Mutating a nanobody against a Trm112 family protein

Target, a Trm112 family protein from the TACK group: MKYPTVDIIACPTCKYYPLNLKVFRETKVRAPSVTRKPFCEIFCALHNKYVIELTHIDCEECLTHDIVWGILCCPNCKEYYPIILGVPIMYPPYLRQNLRIKALLNIFTRKFRLDLANILCNT

Starting nanobody, numbered sequentially rather than by an antibody scheme: DVQLVESGGGLVQPGGSLRLSCAASGRTISGENVGWFRQAPGKEREFVVAILGRDFKLDAVSLEGRFTISRDNAKNTVYLQINSLRPEDTAVYYCASEGEDPFGPVGSPEGYDYWGQGTLVTVSS

Co-folded model of the target and the binder:
């Protein structure tokens, strides 16, 4: 997942924007050329600020990051959405009873423990 | 060659504080999961605290927040601040770095590929 993904997503449960991103692991990758700065329209997740508040923008550096593990937290409804091997799991709670979704989320829970995820989003 | 070297262990009185260091070489540990573990005589290695990614911290609930991890990326070094030391904190303290396996559990030794030799902390009366 790239930091600019936060610019274009909202909470799938309550539609709140922007979500809070917490990064647990990332890798450095070769980024494409950036022809537009700011690259994001509304929210810069790299700096955790709205684009209109930025005085310094490094979108080329931003796009060299690839988020492997992390969590997206809704500050409104407190729901969490894990990032598993670069894929944000954007399912609201009522879809998580599906056995395939539960198995996917168990990968995250086994690695980081579920109780820790609840703590992360209530801060 | 990847090498982790712990330092800062020693003899401390109860209620004291100590800062341990873990210097890494052969690998940049910034952005990686780094954990501190400890092993008391006759016991298994136990999880103390970890730093995930840039600055996200996880600690063992049973340690009541007395252990604080930090990272200095310019020095490729991770620190463990131990406060309010108790005799039961007497152990060899190890730092460990997560390697290439993305699935290893953060709170268990199996989640870490690289280990230091350890530094002894002794808390006496």
């Amino acid at each position: 997942m790239k930091y600019p993904t936060v610019d274009i997503i909202a909470c799938p449960t309550c539609k709140y924007y922007p979500l809070n991103l917490k990064v647990f692991r990332e890798t450095k990758v070769r980024a494409p050329s950036v022809t537009r700065k700011p690259f994001c329209e509304i929210f810069c997740a790299l700096h955790n600020k709205y684009v209109i508040e930025l005085t310094h923008i490094d979108c080329e550096e931003c796009l060299t990051h690839d988020i492997v593990w992390g969590i997206l937290c809704c500050p409104n409804c407190k729901e969490y959405y894990p990032i598993i091997l670069g894929v944000p799991i954007m399912y609201p709670p009522y879809l998580r009873q599906n056995l395939r979704i539960k198995a996917l989320l168990n990968i995250f829970t086994r690695k980081f423990r579920l109780d820790l995820a609840n703590i992360l989003c209530n801060t | 060659d990847v090498q982790l070297v712990e330092s800062g262990g020693g003899l401390v009185q109860p209620g004291g504080s100590l800062r341990l260091s873990c210097a890494a070489s052969g690998r940049t540990i910034s952005g990686e999961n780094v954990g501190w573990f400890r092993q008391a005589p006759g016991k298994e290695r136990e999880f103390v605290v970890a730093i995930l990614g840039r600055d996200f911290k996880l600690d063992a609930v049973s340690l009541e927040g007395r252990f604080t991890i930090s990272r200095d990326n310019a020095k490729n070094t991770v620190y463990l601040q131990i406060n309010s030391l108790r005799p039961e904190d007497t152990a060899v303290y190890y730092c460990a770095s997560e390697g290439e396996d993305p699935f290893g559990p953060v709170g268990s030794p199996e989640g870490y590929d690289y280990w230091g030799q350890g530094t002894l902390v002794t808390v006496s009366s």

All structures and changes in binding described here are computed predictions, and none has been checked by experiment.

1. Would leucine in place of the nanobody's Gly31, in CDR1, tighten or loosen the grip on the target? Result: Neither, the prediction suggests. Glycine only grazes the target's Phe24 and Arg25, whereas leucine rests against its Glu26. Elsewhere, the nanobody's Leu58 shifts from the target's Leu116 to Leu114, and its Ser108 gains a hydrogen bond to the target's Arg113. These changes seem to add little overall, and the starting design remains the parent.

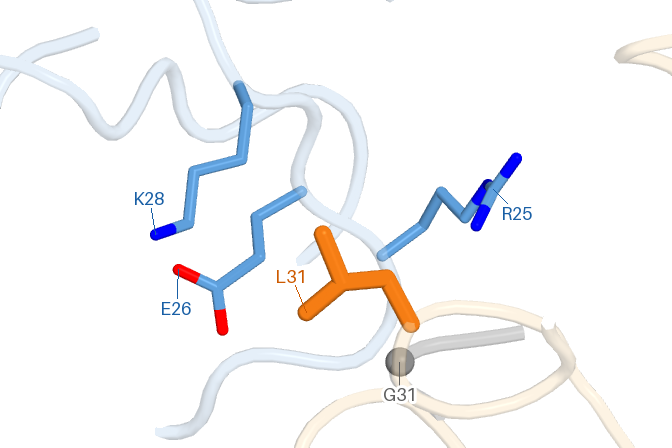
Leucine in place of Gly31, with the old residue gray, the new side chain orange and the target's Arg25, Glu26 and Lys28 blue. Each close-up shows one of several predicted models, with close polar atoms joined by dashes; a bond that most other predictions lack is treated as absent in the text.

2. How is the favourability of binding affected by isoleucine in place of Pro102, in CDR3? Result: It is predicted to go up. Isoleucine keeps proline's backbone hydrogen bonds to the target's Trp69 and Lys111, and adds packing against Arg25 and Val68. That extra nonpolar contact probably explains the gain, although the nanobody's Phe103 loses touch with the target's Ile107. This mutant becomes the parent.

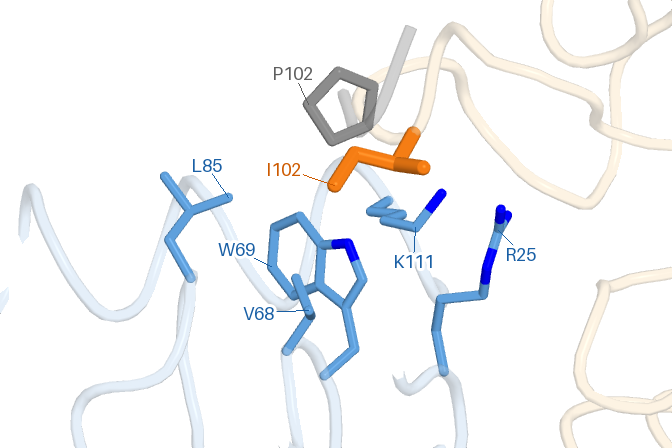
Isoleucine in place of Pro102, with the target's Arg25, Val68, Trp69, Leu85 and Lys111.

3. With aspartate in place of the nanobody's new Ile102, does binding go down? Result: Yes, it drops sharply in the prediction. Aspartate still touches the target's Arg25 and bonds to Lys111 through its backbone, but the Val68 contact and the hydrogen bond to Trp69 disappear. The nanobody's Phe56 newly meets the target's Lys22. Despite the positive residues nearby, position 102 appears to suit a hydrocarbon side chain better than a charge that is costly to strip of water. Ile102 stays.

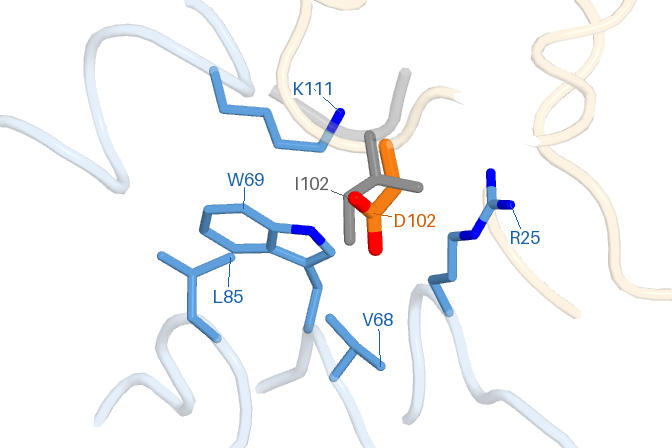
Aspartate in place of Ile102, with the target's Arg25, Val68, Trp69, Leu85 and Lys111.

4. Would one expect the mutant with threonine in place of Leu52, in CDR2, to bind less well than the parent? Result: Yes, much weaker binding is expected. Leucine lies against the target's Phe24 and Phe112. Threonine still touches Phe24 and hydrogen-bonds to its backbone, but no longer reaches Phe112. New contacts from the nanobody's Gly31 and Arg54 accompany the loss of its Gly99 hydrogen bond to the target's Arg25. A small polar residue probably fills this aromatic patch poorly, and Leu52 is kept.

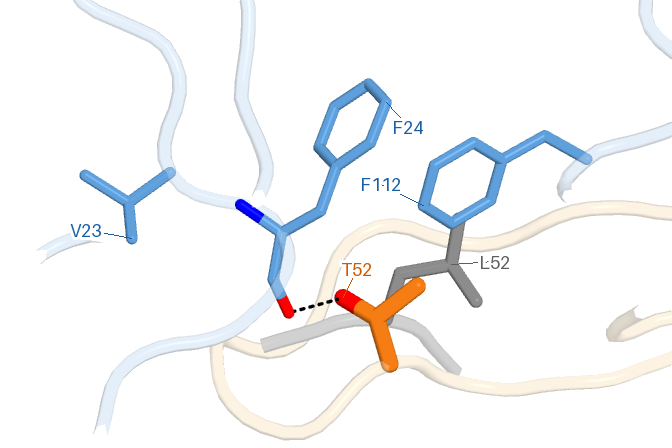
Threonine in place of Leu52, with the target's Val23, Phe24 and Phe112.

5. With lysine in place of Arg27, in CDR1, and phenylalanine in place of Leu52, how well does the nanobody bind? Result: Probably about as well as before, by prediction. Its Arg27 sits near the like-charged Arg25 of the target, while lysine makes no lasting contact. Phenylalanine keeps the target's Phe24 and Phe112 and also reaches Leu116, but the nanobody's Gly99 loses its bond to Arg25. The mutations could each be neutral or could offset one another. Neither is carried forward.

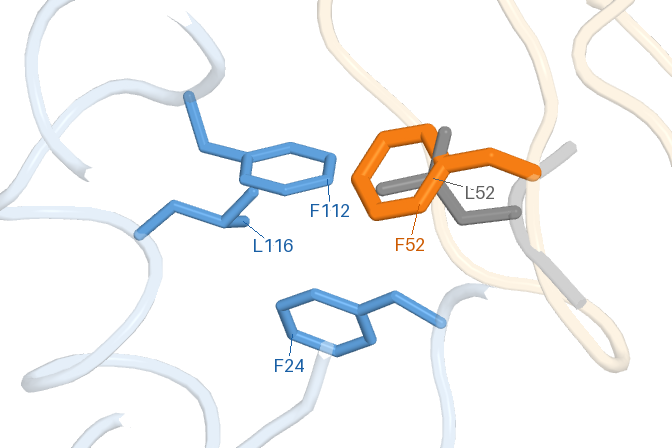
Phenylalanine in place of Leu52, with the target's Phe24, Phe112 and Leu116.

6. Would isoleucine in place of Asn33, in CDR1, strengthen the nanobody's grip? Result: Yes, it greatly strengthens predicted binding. Asparagine only brushes the target's Phe24, Lys111 and Phe112, whereas isoleucine packs against Arg25 and Phe112. It plausibly fills an underused space between the arginine's hydrocarbon stem and the aromatic ring. The nanobody also gains a backbone hydrogen bond from Gly31 to the target's Glu26, and contacts from Phe56 to Lys22 and from Ile102 to Leu85. This mutant, carrying Ile33 and Ile102, becomes the parent.

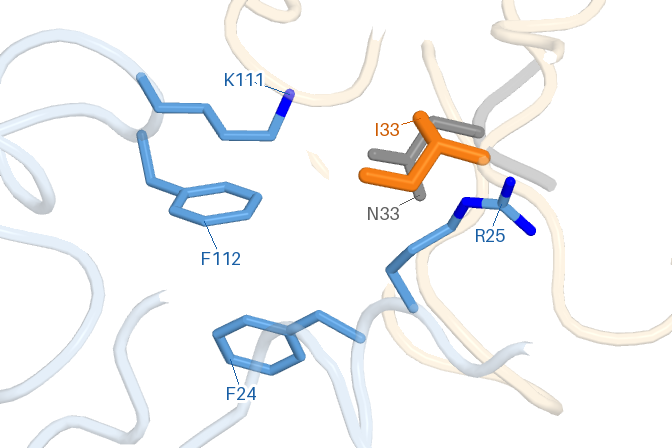
Isoleucine in place of Asn33, with the target's Phe24, Arg25, Lys111 and Phe112.

7. Would tyrosine in place of Phe103, in CDR3, tighten or loosen the grip? Result: Likely neither, according to the modelling. Either ring rests on the target's Leu85, and the added hydroxyl finds no target partner. The ring seems to supply the useful contact, and the parent keeps Phe103.

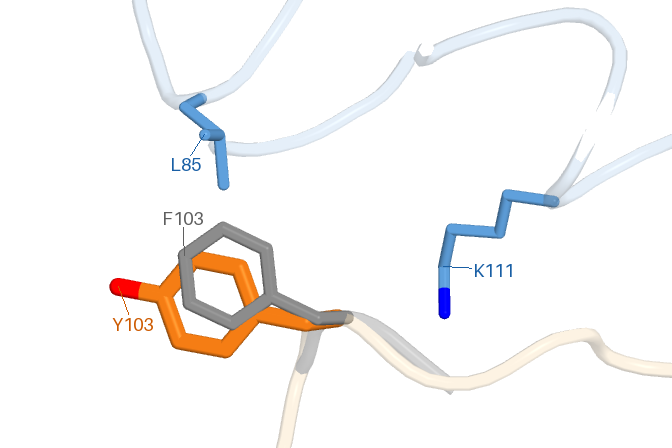
Tyrosine in place of Phe103, with the target's Leu85 and Lys111.

8. How is the favourability of binding affected by aspartate in place of the nanobody's Ile33? Result: It goes down steeply in the prediction. Isoleucine packs against the target's Arg25 and Phe112, but the aspartate mutant cannot be placed on the target with confidence, so its contacts are unknown. Together with the earlier asparagine, this suggests that the site favours a nonpolar side chain. Ile33 stays.

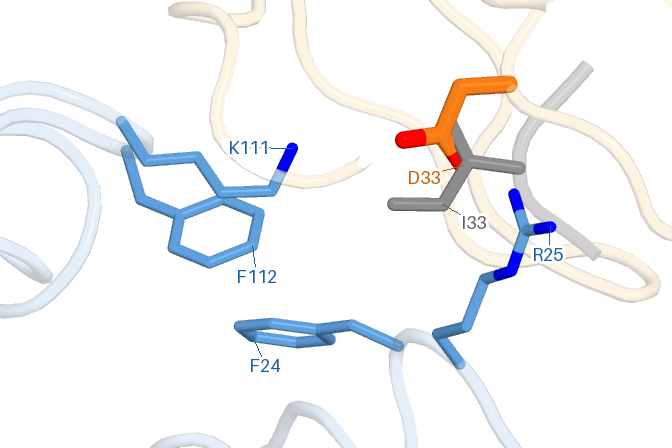
Aspartate in place of Ile33, with the target's Phe24, Arg25, Lys111 and Phe112.

9. With phenylalanine in place of Glu98, in CDR3, does binding go down? Result: Yes, a large drop is predicted. Glutamate forms salt bridges with the target's Arg25 and Lys111, which an uncharged ring cannot do. No reliable arrangement of the complex emerges for the mutant. Lost charge pairing is a likely cause, though the ring's bulk may also matter. Glu98 is kept.

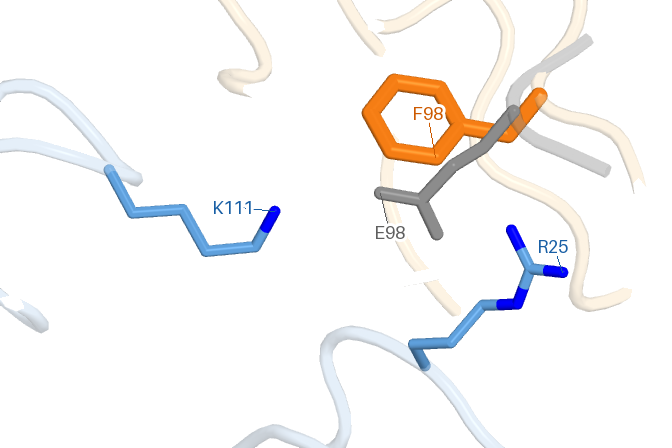
Phenylalanine in place of Glu98, with the target's Arg25 and Lys111.

10. Would one expect the mutant with proline in place of the nanobody's Phe103 to bind less well than the parent? Result: Yes, weaker binding is expected. The contact with the target's Leu85 goes, and the neighbouring Ile102 loses its backbone hydrogen bonds to the target's Trp69 and Lys111. The nanobody's Glu98 also replaces its Glu32 in packing against the target's Arg25. Proline removes the aromatic ring and restricts the backbone, so it may distort the loop as well. The parent is unchanged.

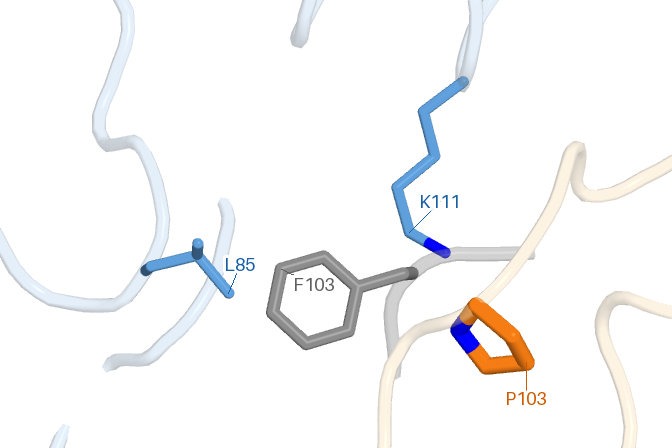
Proline in place of Phe103, with the target's Leu85 and Lys111.

11. With tyrosine in place of Gly31, how well does the nanobody bind? Result: About as well as before, the prediction indicates. Tyrosine preserves glycine's backbone hydrogen bond with the target's Glu26 and adds packing on Glu26, Lys28 and His65. Covering these polar residues may bring little net benefit, so a wider contact need not be a better one. The parent keeps Gly31.

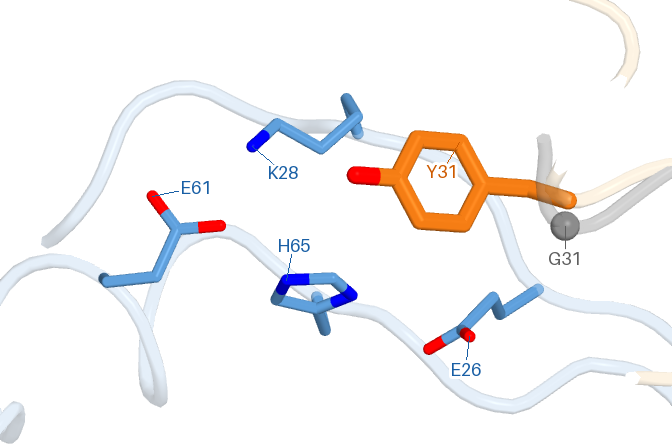
Tyrosine in place of Gly31, with the target's Glu26, Lys28, Glu61 and His65.

12. Would tyrosine in place of the nanobody's Leu52 strengthen the grip? Result: No, it greatly weakens predicted binding. Tyrosine retains leucine's contacts with the target's Phe24 and Phe112 and adds Leu116, just as phenylalanine does, so the contacts do not explain the loss. One possibility is that its hydroxyl is poorly accommodated in these nonpolar surroundings. Leu52 stays.

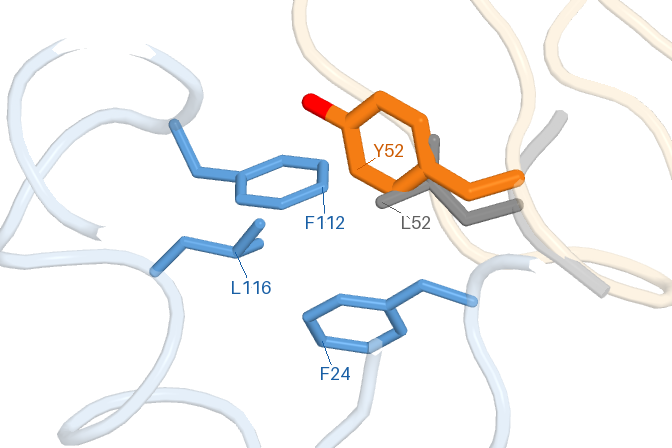
Tyrosine in place of Leu52, with the target's Phe24, Phe112 and Leu116.

13. Would histidine in place of Glu32, in CDR1, tighten or loosen the grip? Result: Loosen it, by prediction. Glutamate lies against the target's Arg25 and forms a salt bridge with it. Histidine keeps the packing but offers a hydrogen bond instead. A mostly neutral ring is probably a poorer partner for arginine than a negative charge, and Glu32 is retained.

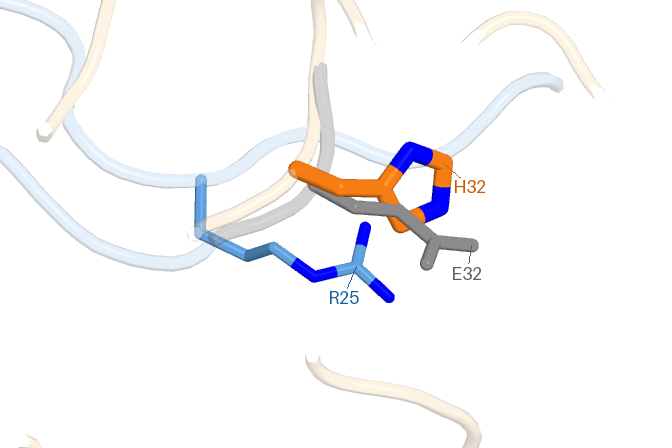
Histidine in place of Glu32, with the target's Arg25.

14. How is the favourability of binding affected by phenylalanine in place of Leu52 together with methionine in place of Gly104, in CDR3? Result: It is computed to go down. Phenylalanine again adds the target's Leu116 to Phe24 and Phe112. Methionine keeps glycine's backbone hydrogen bond to the target's Lys111 and adds no contact. Nothing visible is lost, so the contacts leave the decline unexplained. The loop may need glycine's flexibility, but neither mutation is tested alone. The parent takes neither.

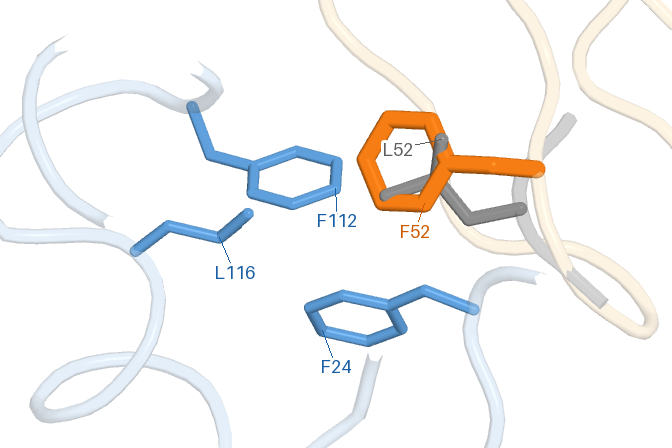
Phenylalanine in place of Leu52, with the target's Phe24, Phe112 and Leu116.

15. With phenylalanine in place of Arg54 and tyrosine in place of Leu58, both in CDR2, does binding go down? Result: No, predicted binding holds steady. Arginine only skims the target's Val23, and phenylalanine finds no stable partner. Where leucine just grazes the target's Leu116, tyrosine packs against Phe112, Arg113 and Leu116 and hydrogen-bonds to the Arg113 backbone. The nanobody's Asp59 also gains a salt bridge with Arg113. These additions bring no clear benefit to the pair, and the parent is unchanged.

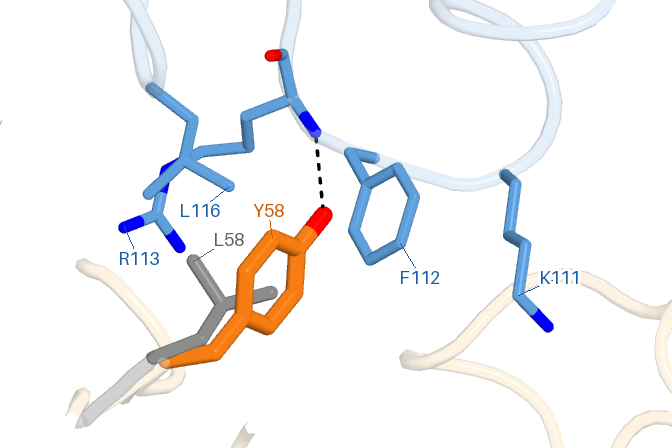
Tyrosine in place of Leu58, with the target's Lys111, Phe112, Arg113 and Leu116.

16. Would one expect the mutant with leucine in place of Gly31 and isoleucine in place of Phe56, in CDR2, to bind less well than the parent? Result: No, better binding is expected. Leu31 keeps the backbone hydrogen bond with the target's Glu26, adds one to Arg25, and packs along Glu26, Thr27, Lys28 and His65. Ile56 holds on to the target's Phe24 and Leu120 but gives up Lys22. Leu31 alone is neutral in the starting design, so the gain could come from Ile56, from Leu31 in its altered surroundings, or from both. This mutant becomes the parent.

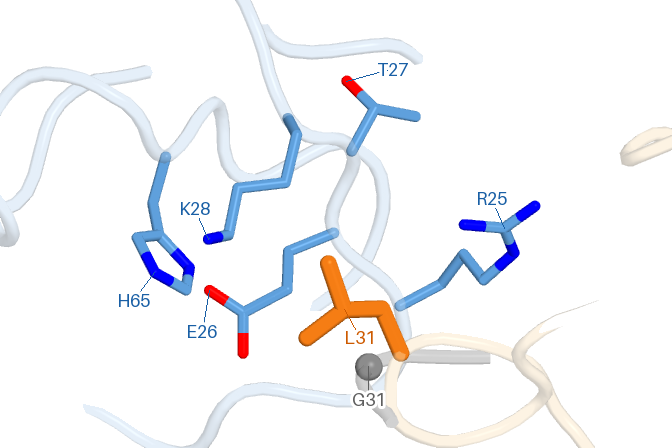
Leucine in place of Gly31, with the target's Arg25, Glu26, Thr27, Lys28 and His65.

17. With aspartate in place of Glu32, how well does the nanobody bind? Result: Probably about as well as before, in the model. In this parent, glutamate only packs against the target's Arg25, whereas aspartate forms a salt bridge with it. The nanobody's Ile102 regains the target's Val68, but its Leu31 loses the Glu26 backbone bond and the His65 contact. The changes may cancel, and either acid appears acceptable. Glu32 stays.

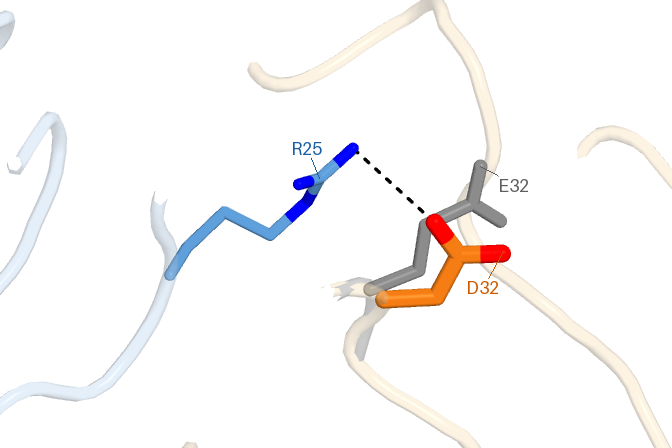
Aspartate in place of Glu32, with the target's Arg25.

18. Would tyrosine in place of the nanobody's Leu31 strengthen the grip? Result: No, predicted binding stays roughly where it is. Tyrosine keeps the backbone bond with the target's Glu26 and the packing on Glu26, Lys28 and His65, but loses the Thr27 contact and the hydrogen bond to Arg25. The position seems tolerant of quite different side chains, and the parent keeps Leu31.

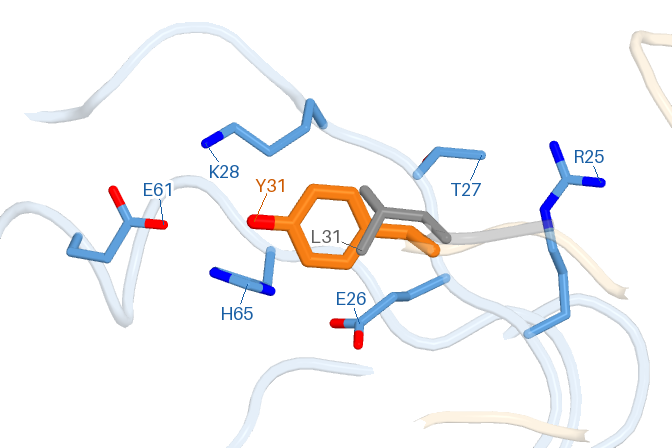
Tyrosine in place of Leu31, with the target's Arg25, Glu26, Thr27, Lys28, Glu61 and His65.

The best design is mutant 16, which carries Leu31, Ile33, Ile56 and Ile102. Its interface is modelled with confidence, and it is predicted to bind far better than the starting nanobody.

Its sequence: DVQLVESGGGLVQPGGSLRLSCAASGRTISLEIVGWFRQAPGKEREFVVAILGRDIKLDAVSLEGRFTISRDNAKNTVYLQINSLRPEDTAVYYCASEGEDIFGPVGSPEGYDYWGQGTLVTVSS

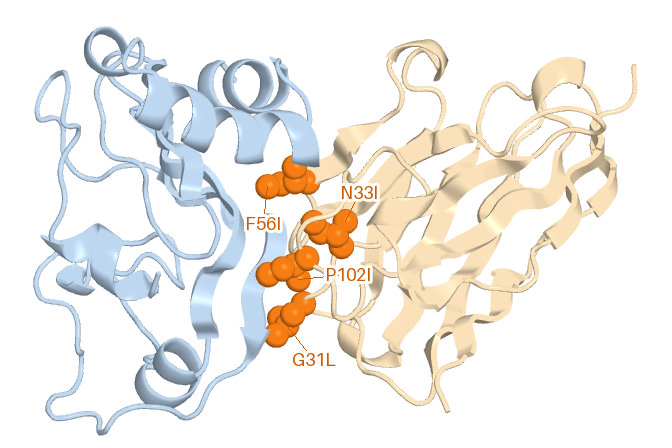
The whole final complex, with the target pale blue, the nanobody pale orange and the side chains that differ from the start shown as orange spheres.

The predictions favour a binder that covers the target's Phe24 and Phe112 with nonpolar side chains while supplying negative charge to its Arg25 and Lys111. On the nanobody, that means isoleucine at 33, leucine at 52, glutamate at 98 and either acidic residue at 32. In CDR3, they favour isoleucine at 102 and an aromatic ring at 103, near the target's Leu85, in a loop that keeps its backbone hydrogen bonds to the target's Trp69 and Lys111. Leucine at 31 and isoleucine at 56 are favoured as a pair, although position 31 alone is permissive.

The predictions disfavour aspartate at nanobody positions 33 and 102, threonine or tyrosine at 52, histidine at 32, phenylalanine at 98, proline at 103, and the combination of Phe52 with Met104. Negative charge appears to suit only particular positions beside this target's positive residues, and extra contacts from a larger aromatic side chain do not by themselves improve predicted binding.